Substitutions in a minibinder against ClpS 2

A lysine in a short loop between two helices marked the binding site on the ATP-dependent Clp protease adapter protein ClpS 2 from Frankliniella fusca. All structures and binding effects reported here were computed, and none was measured.

Target sequence: MAPAAKTHKAVLQVLQSAKPKLRKAILDNSDRALVYAICEICDNLLRGNIPISESHKVKLRRHRDTIRQLAQRGEGWQVKKKTLEQTGGSFLPLLLTAVASVLPSLFQ

Starting binder, an 81-residue minibinder: MDVVSYLLKVLGPELAAKFFELASKASEGEDSEFEKFAKEIEKIINNPEEWKKEIEKHGEIILEKLSLEELVELFNKVLEN

Structure prediction before any mutation:
Amino acid sequence: MAPAAKTHKAVLQVLQSAKPKLRKAILDNSDRALVYAICEICDNLLRGNIPISESHKVKLRRHRDTIRQLAQRGEGWQVKKKTLEQTGGSFLPLLLTAVASVLPSLFQ
Amino acid sequence: MDVVSYLLKVLGPELAAKFFELASKASEGEDSEFEKFAKEIEKIINNPEEWKKEIEKHGEIILEKLSLEELVELFNKVLEN
């Protein structure tokens, strides 16, 4: 795996447990690759490619509009980054925990 | 670039120095590399070219000493005050 891709998976692992100030700092400084990695997770989730638990689905429902915006094709990465910044990434610990519970390779 | 160097660059030199001070206290050593790194950062805080060069050396050493879980706890603590 390329070093940059390995770094971004580790940053996703950090985002799983980052508190709001650390999460904001990471998102404010995020590059294209990190933004698109988050968007790809959202897209796969909406496509049903990630069989997360029903409990996690219920909790994530309140973030569905944000997840849809991030998954939407045709928009540039800077628009996606602004969406993440506007929400503070508050859904990320829940999303990443839910996905990691069924995809053990998410952080590898 | 390793994840520690990435996160330290996100924090910037002032908060990175605080990170190393907290890591030094967690390790209970006055002569630990973490205290040494905090002092080195203070010397180069206003020199961005030297800062970029040195931070990657610090990140590699930190990954030998701390788990990612421990790192996240320290990073969260630095930003909590």

That lysine was the target's Lys19, and the helices on either side of it presented Val11, Val14, Leu22 and Ile26. The binder met this surface mainly with helices 1 and 5. Each variant was made from, and compared with, the best design up to that point, called the parent sequence.

1. Phe75→Glu, Leu79→Tyr and Glu80→Lys altered the binder's C-terminal end. Phe75 had rested on the target's Leu22, Leu79 on Lys21 and Leu22, and Glu80 on Lys19; the Leu79 backbone also hydrogen-bonded to Lys21. The variant's predicted grip on the target loosened greatly. No reliable bound arrangement emerged. A charge facing Leu22 was a plausible cause, although the three effects could not be separated.

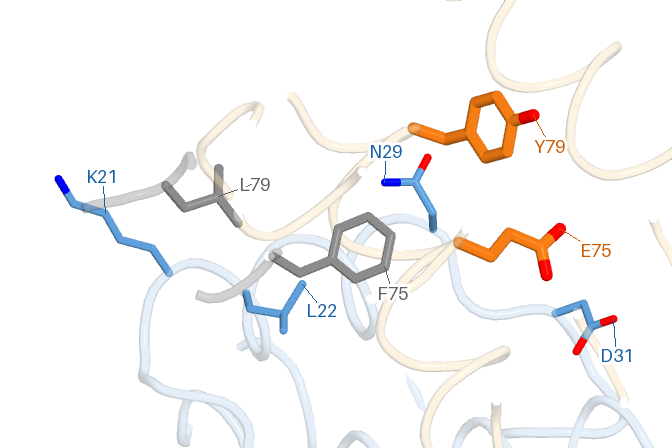
Leu79→Tyr and Phe75→Glu overlaid on the parent pose near target Lys21 and Leu22, with old side chains gray, new ones orange and target residues blue. In every panel, a dashed line is a polar contact in that particular model; the text goes by what most predictions agree on, which may be fewer bonds.

2. Asn76→Leu replaced a helix 5 residue that lay against target Lys19 and hydrogen-bonded to the backbone of Ser17 and Lys19. The predicted affinity trailed far behind that of the parent sequence, and the binder could not be placed with confidence. Leucine is similar in size but has no amide, so the missing hydrogen bonds probably mattered.

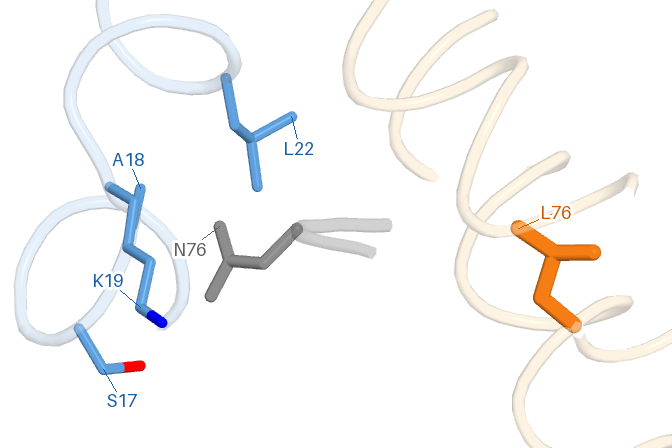
Asn76→Leu overlaid on the parent pose beside target Ser17, Ala18 and Lys19.

3. Val10→Phe, Leu68→Met and Leu79→Lys changed residues that touched, respectively, target Ala25 and Asn29, Gln13 and Val14, and Lys21 and Leu22. Put simply, the modelled binder stuck much less tightly. Its position was uncertain, so crowding by the ring or repulsion between the new lysine and target Lys21 remained conjecture.

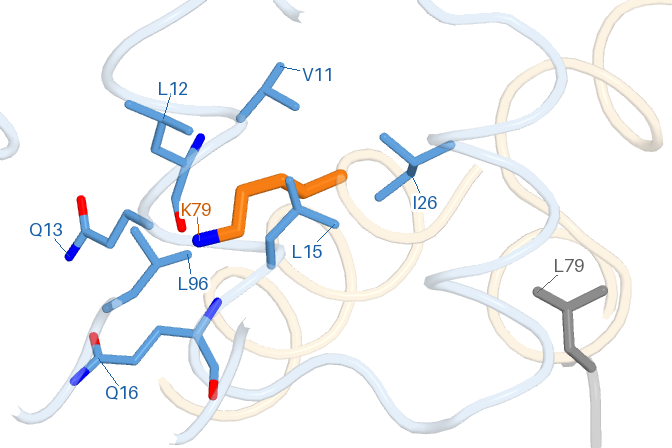
Leu79→Lys overlaid on the parent pose, with target residues including Val11, Gln13 and Ile26.

4. Val72→Thr exchanged a methyl for a hydroxyl in helix 5, opposite target Val14 and Ser17. Binding was predicted to improve, and this variant became the parent sequence. Thr72 touched Ser17 but not Val14, while binder Leu68 gained contact with Ala10. Threonine keeps valine's branched shape and may better suit a polar neighbour such as serine, though no new hydrogen bond appeared.

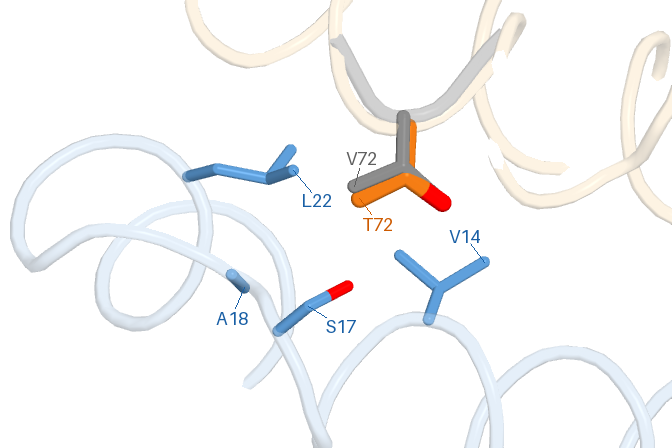
Val72→Thr with target Val14, Ser17 and Ala18.

5. Val10→Ile, Ser27→Leu and Leu79→Met were combined. Val10 had met target Ala25 and Asn29, Leu79 had met Lys21 and Leu22, and Ser27, in helix 2, had no lasting contact. The set was expected to raise affinity, and all three were carried forward alongside Thr72. Ile10 and Met79 kept the same partners, Leu27 stayed off the interface, and Thr72 now reached target Val14. A closer nonpolar fit was plausible, but no one substitution could be credited.

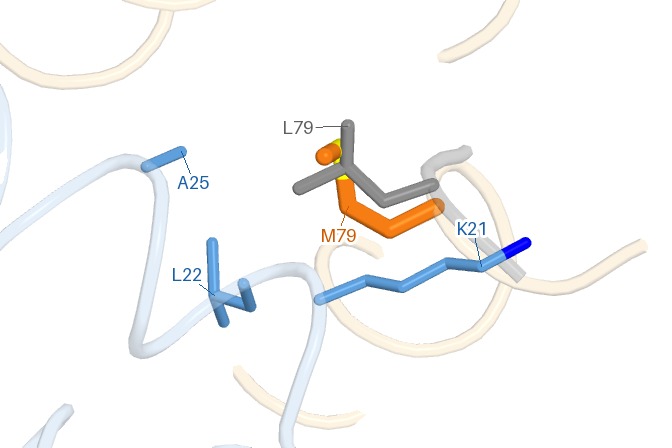
Leu79→Met with target Lys21, Leu22 and Ala25.

6. Met79→Asp placed a short acidic side chain where methionine had covered target Lys21 and Leu22. The modelled grip loosened sharply. Asp79 still touched Lys21 and formed a hydrogen bond to the Leu22 backbone, but the binder shifted and the packing on Leu22 was lost. Nonpolar cover apparently counted for more here than an opposite charge near the lysine.

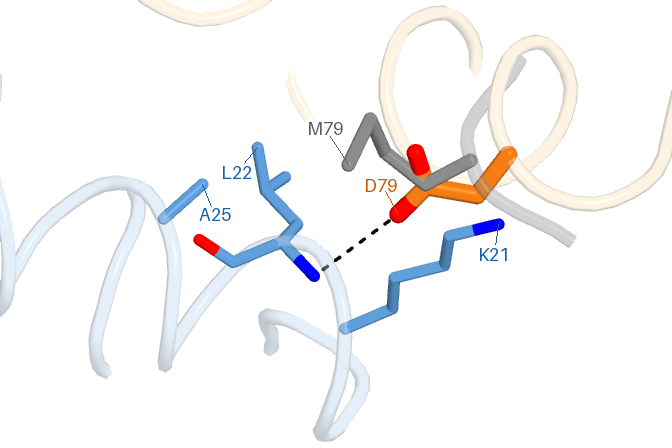
Met79→Asp with target Lys21, Leu22 and Ala25.

7. Val3→Tyr, Leu11→Val and Asn76→Gln were tested together. Val3 had sat on target Ala10 and Val11, Leu11 had grazed Ala25, and Asn76 had bonded to the Ser17 and Lys19 backbone. The computed affinity fell far below that of the parent sequence. Tyr3 touched Thr7 and Ala10, and binder position 11 lost contact. Gln76 reached Leu22 and kept the Lys19 bond, but not the one to Ser17. Binder Leu68 and Thr72 both left target Val14, and Thr72 also left Ser17, suggesting that the larger side chains had unseated helix 5.

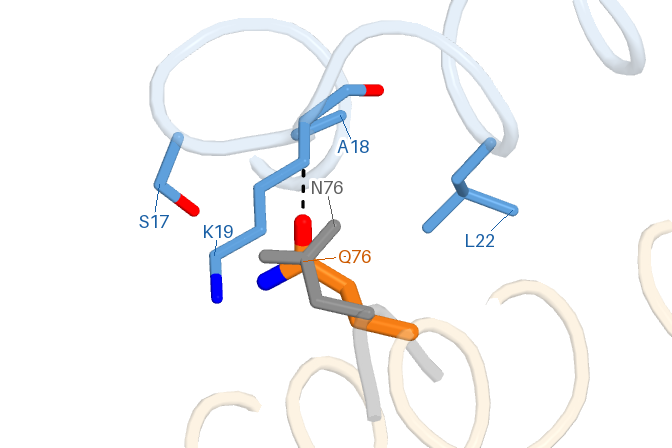
Asn76→Gln with target Ser17, Lys19 and Leu22.

8. Val3→Asn, Leu7→Phe and Leu68→Ile affected the residues facing target Ala10 and Val11, Val14 and Ile26, and Ala10, Gln13 and Val14, respectively. The binder was predicted to stick far less tightly. Phe7 added contact with Val11, but Asn3 retained only Ala10 and Ile68 only Gln13. Binder Met1 and Tyr6 lost hold of Thr7, and Asn76 of Ala18. The target's first helix thus seemed less well covered, with no single cause isolated.

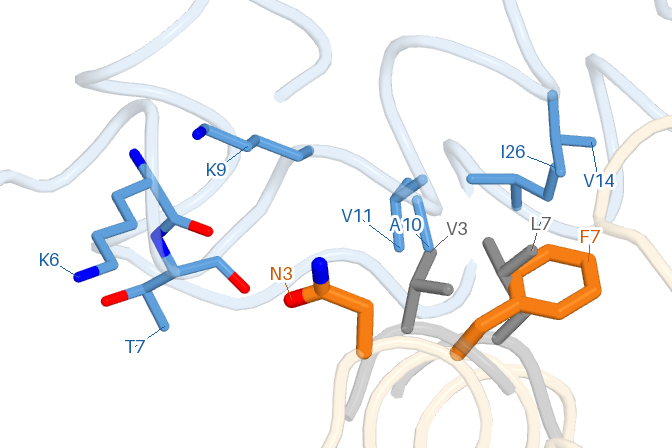
Val3→Asn and Leu7→Phe, with the parent binder overlaid on the new pose, near target Ala10, Val11, Val14 and Ile26.

9. Met1→Glu changed the binder's first residue, whose backbone hydrogen-bonded to target Thr7. Predicted binding was essentially untouched, and Met1 was retained. Glu1 made the same bond, as was reasonable for an interaction that did not use the side chain.

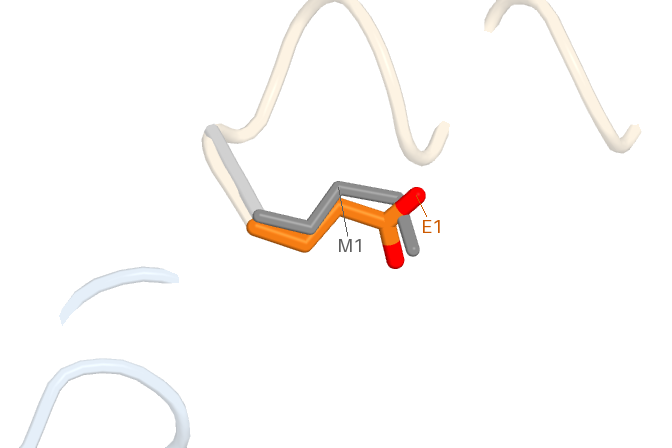
Met1→Glu, with no target residue near enough to be drawn.

10. Leu7→Asn, Thr72→Glu and Phe75→Ile replaced residues lying on target Val14 and Ile26, Val14 and Ser17, and Leu22, respectively. They were expected to lower affinity substantially. No dependable pose was obtained. An amide and a carboxylate beside Val14 may have been costly to bury, although loss of the ring could also have contributed.

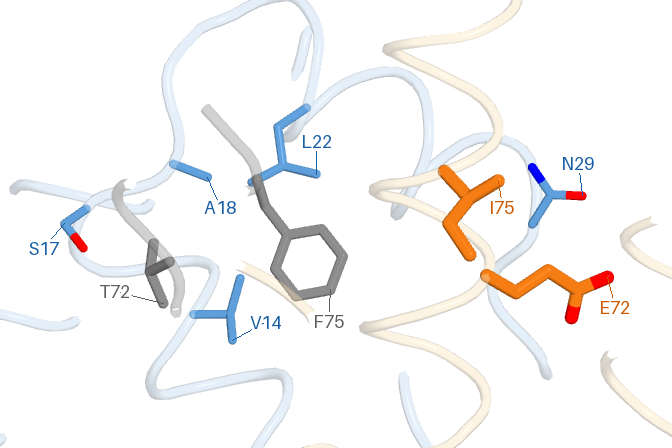
Thr72→Glu and Phe75→Ile overlaid on the parent pose near target Val14, Ser17 and Leu22.

11. Leu7→Phe and Phe75→Trp enlarged the residues facing target Val14, Ile26 and Leu22, while Glu80→Lys reversed a charge that brushed Lys19. The predicted grip became much looser. Phe7 additionally reached Val11 and Leu22, and Trp75 reached Val14, but binder Val3 lost target Val11 and Lys80 made no lasting contact. The rings may have overfilled the centre, or the new charge may have been unfavourable near the target's lysines.

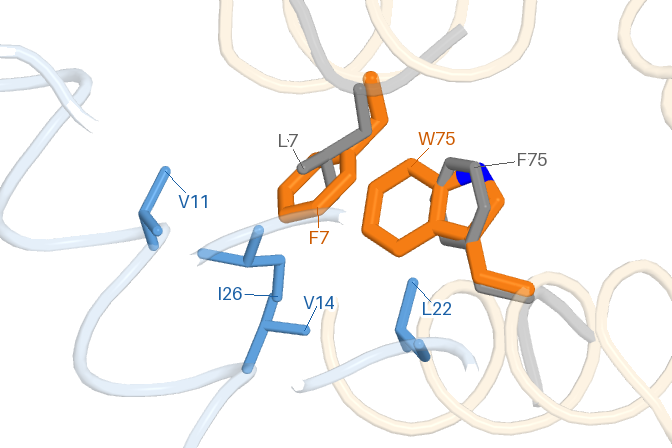
Leu7→Phe and Phe75→Trp with target Val11, Val14, Leu22 and Ile26.

12. Glu28→Pro altered a binder loop residue that had no persistent contact with the target. The modelled affinity roughly equalled that of the parent sequence, which was kept. Pro28 also lay away from the interface, and the loop presumably accommodated its rigid backbone.

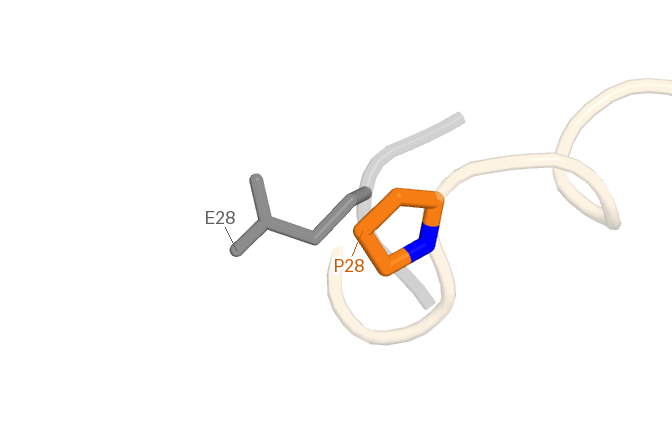
Glu28→Pro, with no target residue close enough to show.

13. Ile10→Leu, Glu80→Lys and Asn81→His were introduced together. Ile10 had lain against target Ala25 and Asn29, Glu80 had skimmed Lys19, and Asn81 had been free. In the prediction, the binder stuck much less tightly. Leu10 kept only Asn29, while Lys80 and His81 lightly touched Lys21. Either the lost Ala25 contact or a more positive tail beside a target lysine could have been responsible.

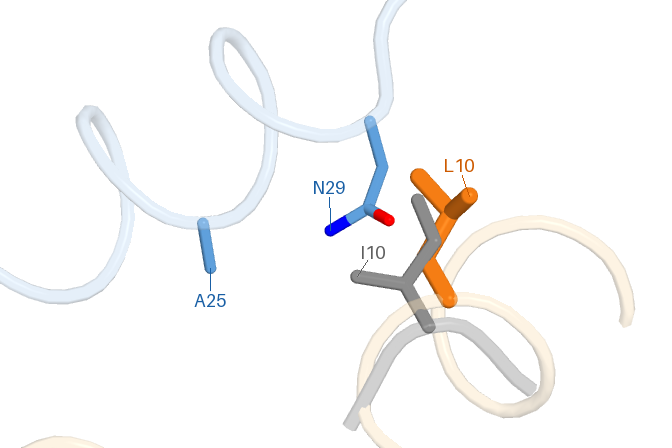
Ile10→Leu with target Ala25 and Asn29.

14. Leu7→Val shortened the helix 1 side chain that rested on target Val14 and Ile26. Computed binding was about unchanged, and Leu7 stayed. Val7 only grazed Leu22 and Ile26, but binder Phe75 gained contact with Val14, which may have compensated.

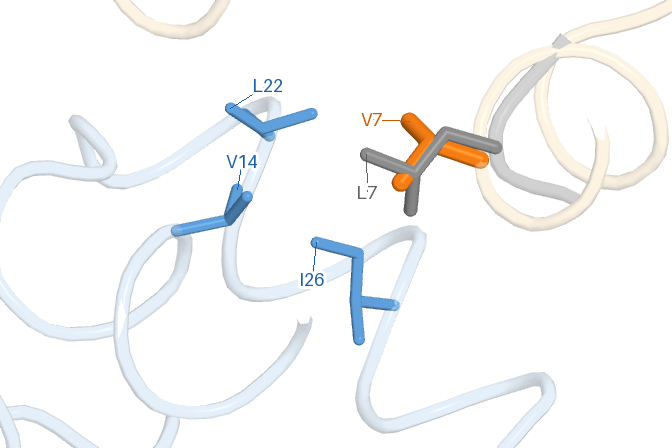
Leu7→Val with target Val14, Leu22 and Ile26.

15. Ile10→Tyr put an aromatic ring where isoleucine had touched target Ala25 and Asn29. It was expected to lower affinity. Tyr10 kept Asn29 but lost Ala25, as Leu10 had, and new packing of binder Glu80 on Lys21 did not make up the difference. The branch close to the backbone in valine and isoleucine probably helped them to reach the small alanine.

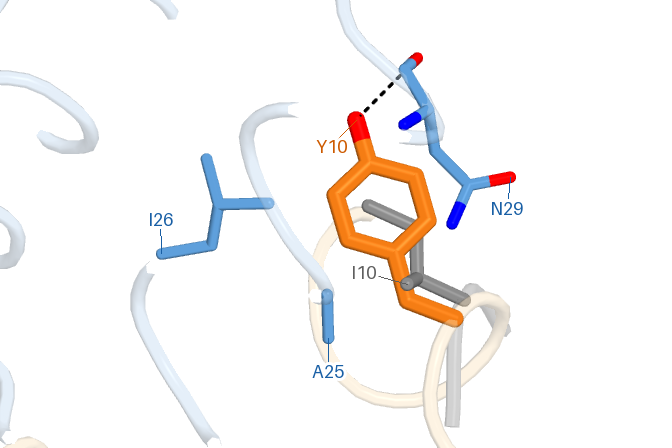
Ile10→Tyr with target Ala25, Ile26 and Asn29.

16. Val3→Thr introduced a hydroxyl into the helix 1 residue facing target Ala10 and Val11. The predicted grip loosened. Thr3 kept Ala10 but lost Val11, as Tyr3 and Asn3 had. The exchange favoured beside Ser17 at position 72 apparently did not suit this wholly nonpolar patch.

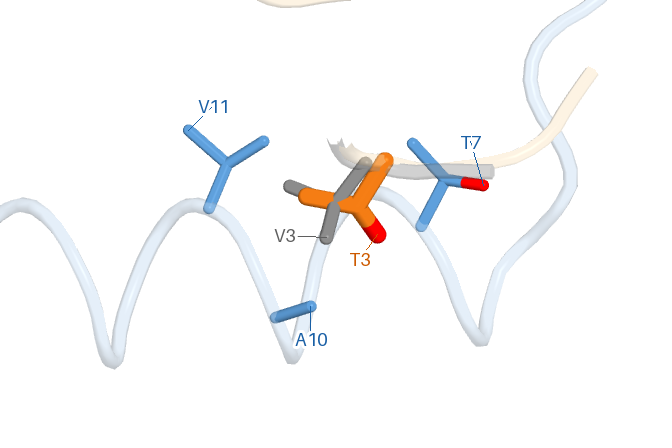
Val3→Thr with target Thr7, Ala10 and Val11.

The best design overall was variant 5, carrying Val10→Ile, Ser27→Leu, Val72→Thr and Leu79→Met. It was predicted to bind far better than the starting binder, with a confidently modelled interface.

Final sequence: MDVVSYLLKILGPELAAKFFELASKALEGEDSEFEKFAKEIEKIINNPEEWKKEIEKHGEIILEKLSLEELTELFNKVMEN

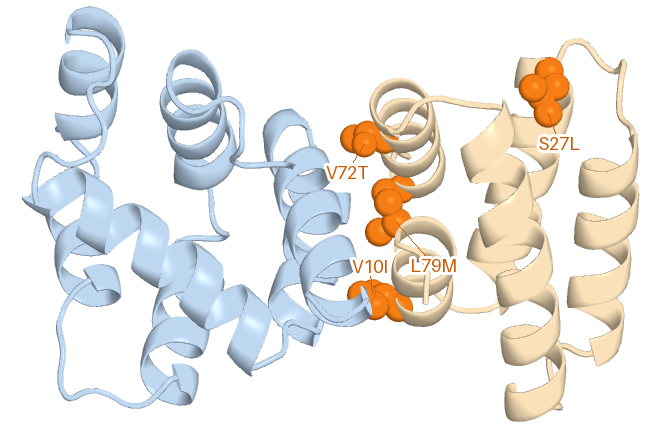
The final complex, with the target pale blue, the binder pale orange and side chains differing from the start as orange spheres.

The predictions favoured moderately sized nonpolar side chains along binder helix 1: valine at position 3 for target Ala10 and Val11, leucine or valine at 7 near Ile26, and isoleucine at 10 for Ala25 and Asn29. Binder Tyr6, against Thr7 and Val11, was never varied. In helix 5, they favoured asparagine at 76 to bond with the Ser17 and Lys19 backbone, threonine at 72 beside Ser17, and a nonpolar residue such as methionine at 79 over Lys21 and Leu22. Leu68 and Phe75 were best left against Val14 and Leu22, although they were changed only in combinations. Positions 1 and 28 each tolerated the substitution tried.

Predicted binding suffered with a polar residue at 3, tyrosine at 10, leucine at 76 or aspartate at 79. Larger rings at 7 and 75, charges at 72 and 75, and lysine at 80 appeared only in combinations predicted to bind much worse, so the case for avoiding them was less direct.